The target is Kinase-associated protein B from Bacillaceae.

Target sequence: MTIGDLVTAHYKSGKYTGTITGIRPGGYTVKVTSVLRHPAQGDLHHPNQAEDVFFHERKALAHLEQANIAESAVHPFEGEPEAYNDSLFAAVRKLENRLKEKDDAFSRRSLQALEEVKKEYAIMYKISFE

Starting binder: GESLEFESERLIAVLLDFADFVLREPRFSPSQKEFAREMRERLLRYRGIEDYSLRYFLARRFLRMVRRYFFA

This is the structural model for those sequences.
Amino acid sequence: MTIGDLVTAHYKSGKYTGTITGIRPGGYTVKVTSVLRHPAQGDLHHPNQAEDVFFHERKALAHLEQANIAESAVHPFEGEPEAYNDSLFAAVRKLENRLKEKDDAFSRRSLQALEEVKKEYAIMYKISFE
Amino acid sequence: GESLEFESERLIAVLLDFADFVLREPRFSPSQKEFAREMRERLLRYRGIEDYSLRYFLARRFLRMVRRYFFA
């Protein structure tokens, strides 16, 4: 894989498309073009815990944000990425629907965190969430 | 306005100093350090936002989390 290649990348429970903008030992710098999976809410060090944790309100990587990602988490992507805002909206709705199907404390708190995150997206990207 | 430019820059500077403090001190948990690293990266990007109202809004979102999880 070389600079300019279109890839998928996993980063902190989220999944993205992006382009390679740098090559480094053991990994790549990836510039985000779209969101394939919105990151999970809460504490990555205490997964699925609702209480007594740092319940992080976690945003997806922003449009054109660059991140350093291990080579094992980067794969070639054969296609056209969706527009960032459309992809973000879809990723948020997919996560929201998944959380609504469950009725446990973690899912309820994750939905609360996601509502706060949606407020930031609405202002930052001028997206209307119903 | 110049008040939002000044206020947003002041808030960002304070939060960046706090992030550096958290990252420097061994007493903070891996979860707290992970949050501090993410906050630092995003705040540095927010300095490039010319819409000072948006910049201030985004920085205040981080302040909310700092108050909740570091200051009870």
């Amino acid at each position: 894989m070389t600079i300019g290649d279109l890839v998928t990348a996993h980063y902190k429970s989220g999944k993205y498309t992006g382009t390679i903008t740098g090559i480094r030992p053991g990994g790549y710098t990836v510039k985000v073009t779209s969101v394939l999976r919105h990151p999970a809410q809460g504490d990555l060090h205490h997964p699925n815990q609702a209480e007594d944790v740092f319940f992080h309100e976690r945003k997806a990587l922003a449009h054109l944000e660059q991140a350093n990602i291990a080579e094992s988490a980067v794969h070639p992507f054969e296609g056209e990425p969706e527009a960032y805002n459309d992809s973000l909206f879809a990723a948020v709705r997919k996560l929201e629907n998944r959380l609504k199907e469950k009725d446990d404390a973690f899912s309820r708190r994750s939905l609360q965190a996601l509502e706060e995150v949606k407020k930031e997206y609405a202002i930052m990207y001028k997206i209307s969430f119903e | 306005g110049e008040s939002l430019e000044f206020e947003s820059e002041r808030l960002i500077a304070v939060l960046l100093d706090f992030a550096d403090f958290v990252l420097r001190e061994p007493r903070f948990s891996p979860s707290q350090k992970e949050f501090a690293r993410e906050m630092r990266e995003r705040l540095l990007r927010y300095r490039g936002i010319e819409d000072y109202s948006l910049r201030y809004f985004l920085a205040r979102r981080f302040l909310r989390m700092v108050r909740r999880y570091f200051f009870a």

All structures and binding effects described here are computed predictions, not laboratory measurements.

The variant containing Q32M, E34Q, R45G and Y46P is predicted to bind far more loosely than the starting design, which remains the incumbent. It cannot be placed reliably, so any explanation is inferred from the old contacts. The binder gives up the charge pairing Glu34 with target Lys12 and Arg58, and the Tyr46 side chain that hydrogen-bonds to target Lys59. Adjacent glycine and proline may also destabilize its second helix.

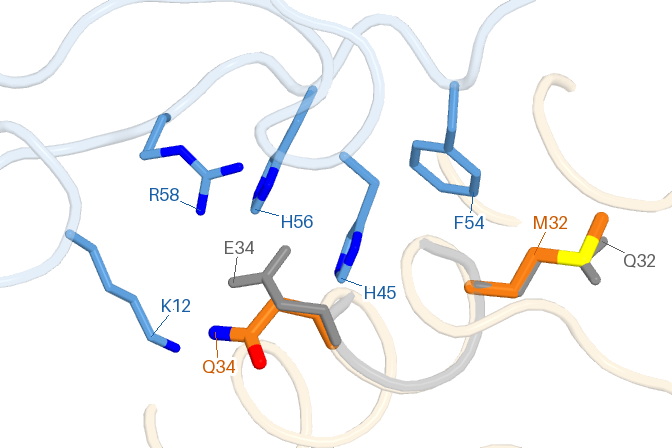
E34Q and Q32M laid onto the incumbent's pose near target Lys12, Phe54 and Arg58, with old side chains gray, new ones orange and target residues blue. Only one of the repeated predictions is pictured each time, with dashes for its possible hydrogen bonds; the text goes by what most predictions agree on, which may be fewer bonds.

Should P30E, E38Q, L58V and Y69S be made, predicted recognition deteriorates sharply, with no dependable pose. In the incumbent, Tyr69 lies against target Phe54 and Phe55, and Glu38 pairs with target Arg58. Serine is probably too small to replace the ring, and glutamine lacks the charge.

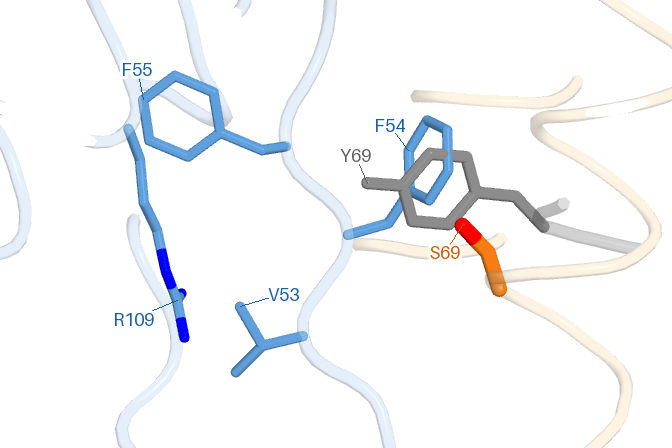
Y69S beside target Phe54, Phe55 and Arg109.

After R42K and R45F, the predicted affinity is higher, and this variant becomes the incumbent. Binder Lys42 keeps the salt bridge to target Glu65 and the hydrogen bond to the target's Ala60 backbone, but no longer contacts the like-charged target Lys59. Binder Phe45 covers target Ala62 as well as Glu65, and binder Phe62 now meets target Lys59. Less repulsion and broader packing may both contribute.

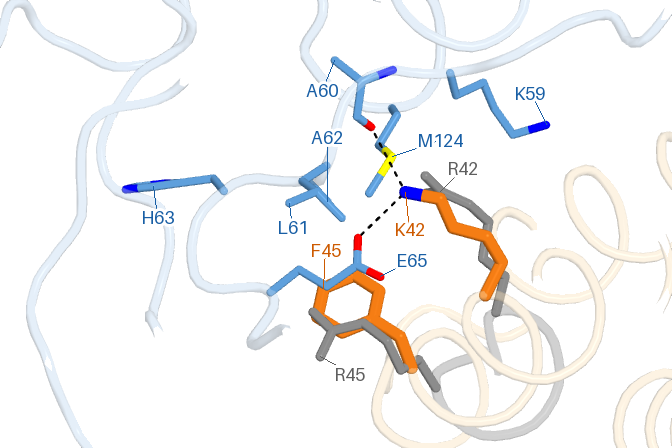
R42K and R45F with target Lys59, Ala60, Ala62 and Glu65.

Relative to the incumbent, E34W, E38Q, K42P and F45R make the modelled interaction much weaker. No trustworthy pose emerges. Both binder carboxylates facing target Lys12 and Arg58 disappear, and proline removes the lysine paired with target Glu65 while probably distorting the helix.

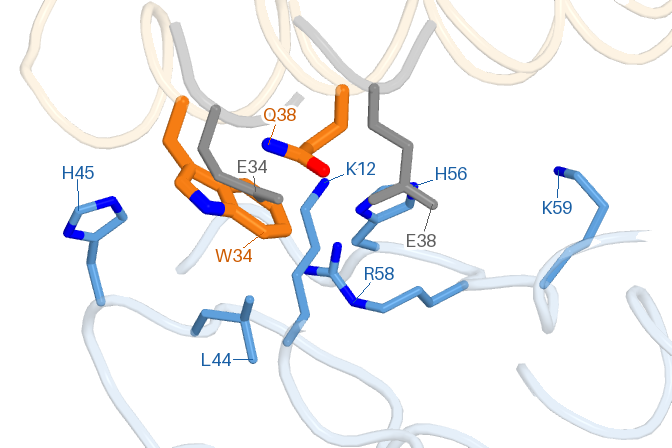
E34W and E38Q laid onto the incumbent's pose near target Lys12, His56 and Arg58.

With E34D, E41R, M65K and R68K, predicted binding goes up, and all four mutations are carried forward. Binder Arg41 turns a like-charge encounter with target Glu65 into a salt bridge, while still hydrogen-bonding to target Tyr11. On the binder's third helix, Lys65 gains a salt bridge to target Glu120, and Lys68 pairs with target Glu57, which the incumbent's arginine only grazed. The shorter Asp34 retains target Lys12 and Arg58 as partners. Better charge matching is a plausible cause, though no mutation is tested alone.

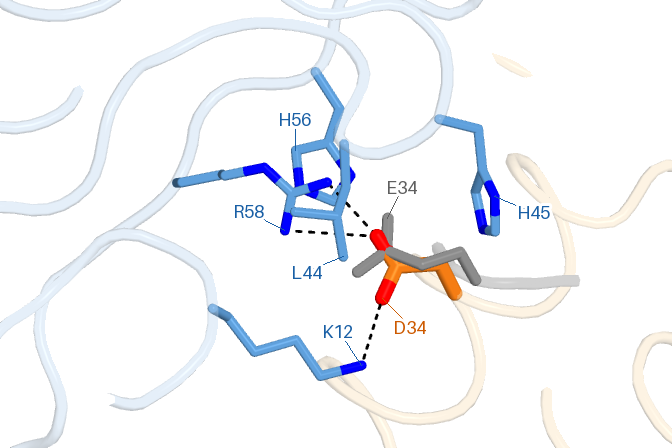
E34D with target Lys12, His45 and Arg58.

The sequence containing P30H and F35Q is expected to bind far more loosely, and its placement is uncertain. In the incumbent, Pro30 rests on target His45, and Phe35 on target Phe54 and His56. A flexible, polar glutamine is probably a poor substitute among these rings.

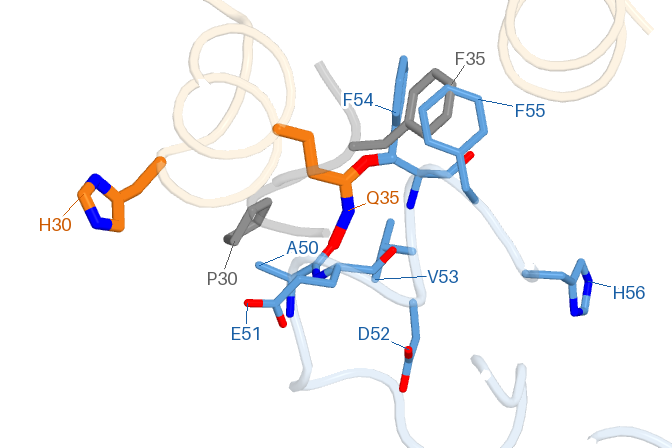
F35Q and P30H with target Phe54, Phe55 and His56.

Should S31A, F35H, F45M and L58Y be made, computed recognition deteriorates greatly, leaving no credible pose. Alanine cannot form the hydrogen bond from binder Ser31 to target Asp43. Two packing phenylalanines also change at once, including binder Phe45, which in the incumbent spans target Ala62, Leu64 and Glu65. Any of these losses could matter.

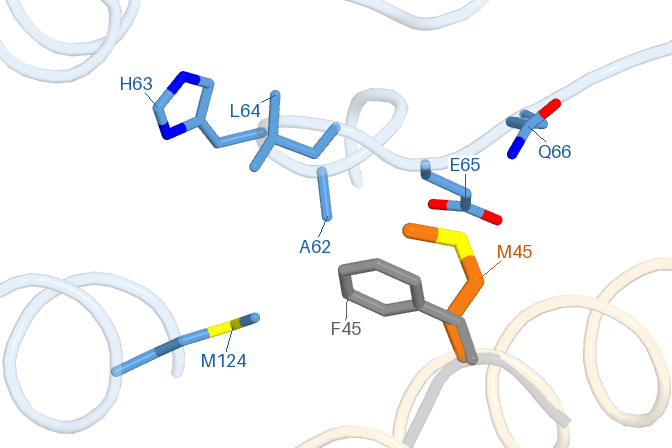
F45M laid onto the incumbent's pose near target Ala62, Leu64 and Glu65.

After F57M and R64Q, the modelled affinity is lower. Binder Phe57 lies across target Glu120 and Ile123, whereas methionine only brushes the latter. Glutamine gives up the salt bridges from binder Arg64 to target Glu57 and Glu116. The third helix thus appears to lose both packing and electrostatic attraction.

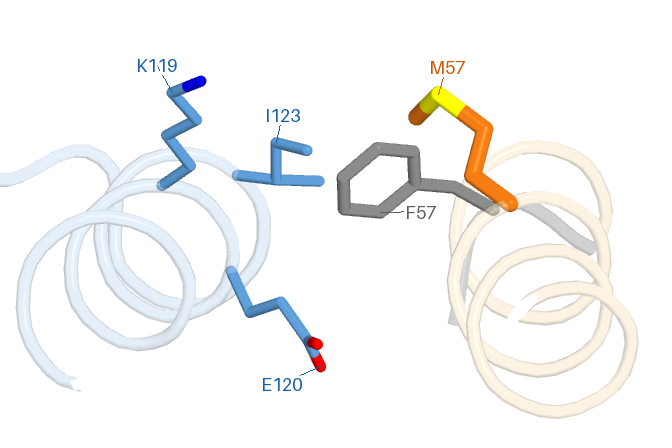
F57M with target Lys119, Glu120 and Ile123.

Relative to the incumbent, S31A, F35Y, F57S and Y69R make the predicted interaction far weaker. Binder Tyr35 preserves the ring contacts, but Ala31 loses the hydrogen bond to target Asp43, and Ser57 scarcely reaches target Ile123. Binder Arg69 stays against target Phe54 but leaves His56. The cost may accumulate across both helices.

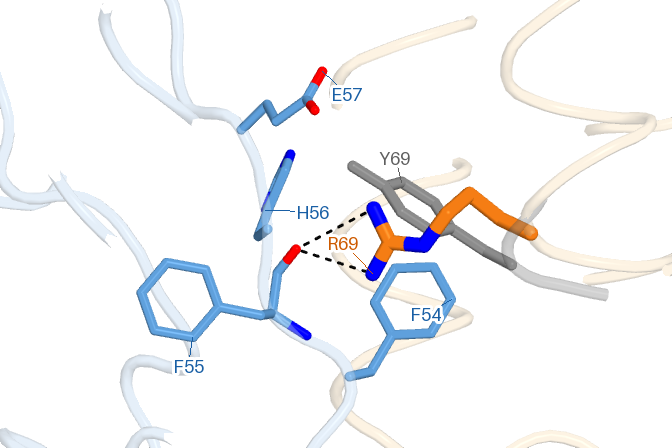
Y69R with target Phe54, Phe55, His56 and Glu57.

What happens to predicted binding with F35M, F57L, L58I and F70Y is that it drops steeply. The new side chains keep most of their partners, although binder Leu57 misses target Glu120, and binder Tyr46 and Tyr69 lose hydrogen bonds. Flat rings may fit better at binder positions 35 and 57, but the contacts do not readily explain so large a fall.

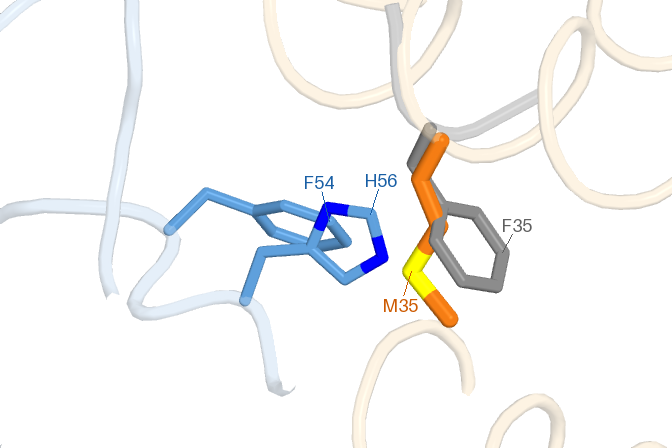
F35M with target Phe54 and His56.

The variant containing S31F, R61E, K65R and Y69Q is modelled as binding much more loosely. The binder shifts, and its residues 31, 61 and 65 lose steady contact with the target. Binder Arg61 pairs with target Glu116 and Glu120 in the incumbent, so a glutamate there probably exchanges attraction for repulsion.

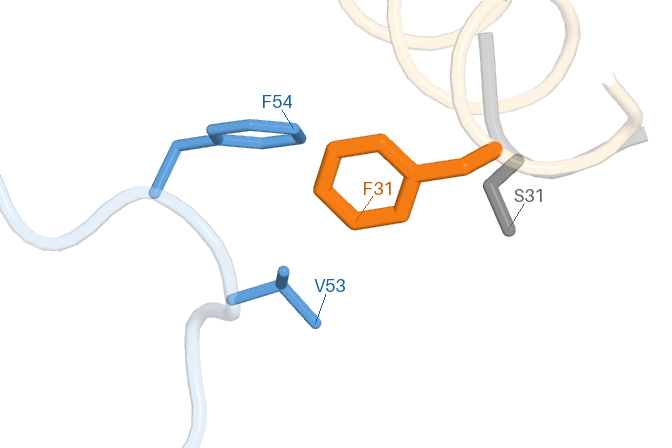
S31F near target Val53 and Phe54, with the incumbent laid onto the new pose.

Should E38M and L58Q be made, recognition is predicted to deteriorate severely. Methionine forfeits the salt bridge from binder Glu38 to target Arg58 and finds no lasting partner. Binder Gln58 hydrogen-bonds to target Lys59 but abandons leucine's contact with target Met124. The new polar contacts apparently fail to repay these losses.

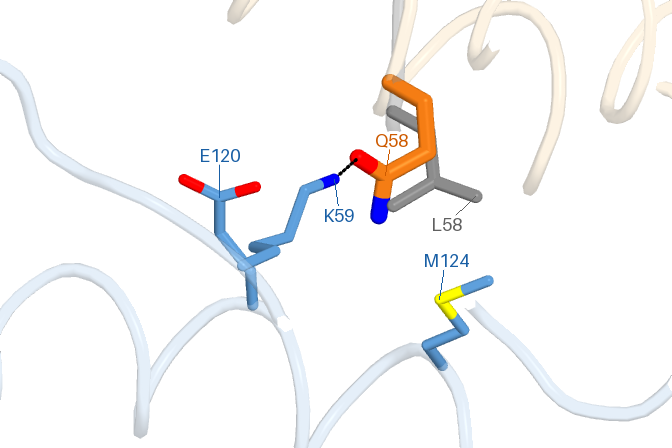
L58Q with target Lys59, Glu120 and Met124.

After Y46I, L54G, Y69E and F70S, the computed affinity is far lower. Binder Ile46 cannot hydrogen-bond to target Lys59, and Gly54 loses nearly all of leucine's packing against target Ile123 and Met124. Binder Glu69 touches only target Phe54, from which binder Ser70 disengages. Stripping large side chains probably leaves both nonpolar patches poorly covered.

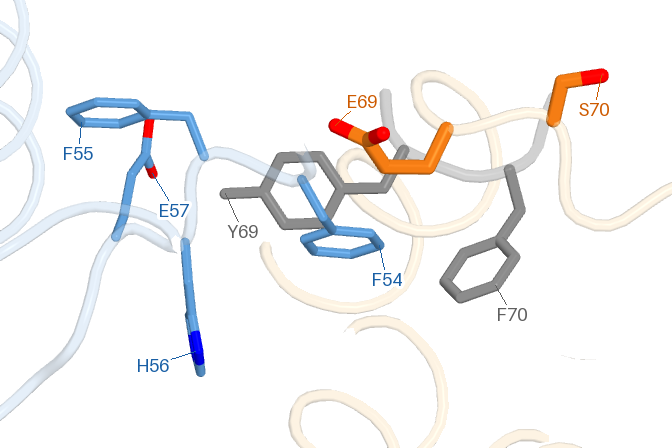
Y69E and F70S with target Phe54, His56 and Glu57.

Relative to the incumbent, S31Q, L58A, R61F and R64L make the modelled interaction weaker. Binder Gln31 and Ala58 retain their predecessors' partners, and Phe61 spreads over target Glu120, Ile123 and Met124. However, the arginines' salt bridges to target Glu57, Glu116 and Glu120 vanish, suggesting that added packing does not fully replace charge pairing here.

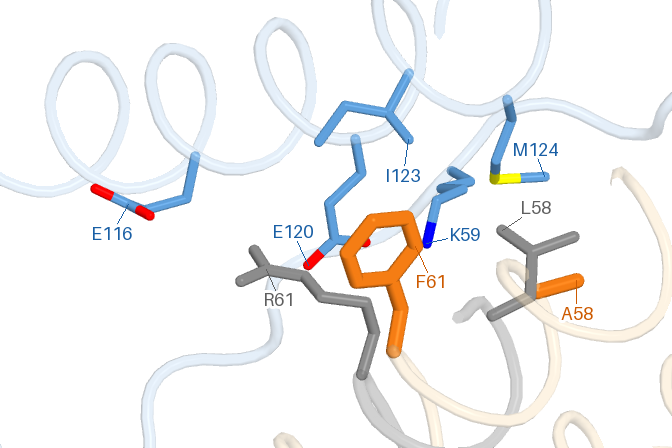
R61F and L58A with target Glu116, Glu120, Ile123 and Met124.

With F45P and K65Q, expected binding goes down sharply. Binder Pro45 gives up the contacts with target Ala62, Leu64 and Glu65 and, lacking a backbone amide hydrogen, may disturb the helix. Binder Gln65 gains a hydrogen bond to the target's Glu57 backbone but loses the salt bridge to target Glu120.

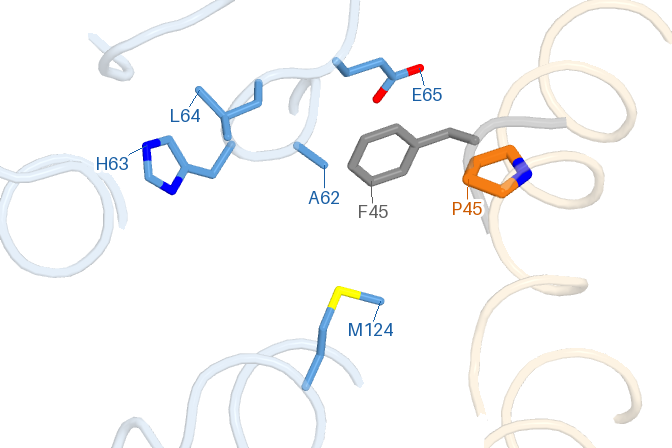
F45P with target Ala62, Leu64 and Glu65.

The sequence containing D34A, F45L, R61N and R64K is predicted to bind far more loosely and has no reliable pose. Judging from the incumbent, neutralizing binder Asp34 and Arg61 removes salt bridges to both the basic and the acidic patch of the target. The milder accompanying mutations cannot be assessed separately.

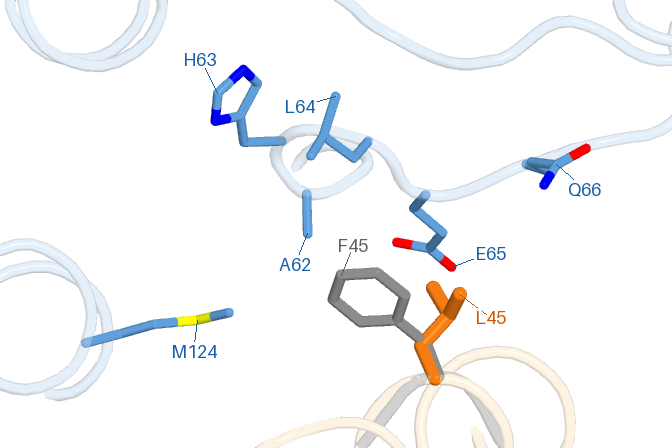
F45L laid onto the incumbent's pose near target Ala62, Leu64 and Glu65.

The best design overall carries E34D, E41R, R42K, R45F, M65K and R68K. It has a confidently modelled interface and is predicted to bind far better than the starting design.

Final binder: GESLEFESERLIAVLLDFADFVLREPRFSPSQKDFAREMRRKLLFYRGIEDYSLRYFLARRFLRKVRKYFFA

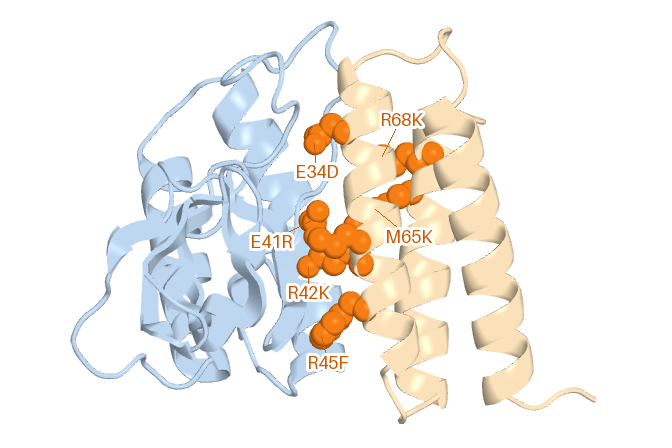
The final complex, with the target pale blue, the binder pale orange and side chains that differ from the start as orange spheres.

The predictions favor a binder whose second and third helices match the target's charges patch by patch. Acidic side chains at binder positions 34 and 38 suit the patch formed by target Lys12 and Arg58. Basic ones at binder positions 41 and 42 suit target Glu65, and those at 61, 64, 65 and 68 suit target Glu57, Glu116 and Glu120.

They also favor broad packing: aromatic rings at binder positions 35, 69 and 70 around target Phe54, phenylalanine at 45 over target Ala62 and Leu64, and binder Leu54, Phe57 and Leu58 against the surface formed by target Ile123 and Met124. Binder Ser31 and Tyr46 add hydrogen bonds to target Asp43 and Lys59. Because the mutations come in groups, each individual preference remains an inference. The predictions disfavor variants that neutralize or reverse paired charges, replace the packing residues with small or polar ones, or introduce proline or glycine into the contacting helices.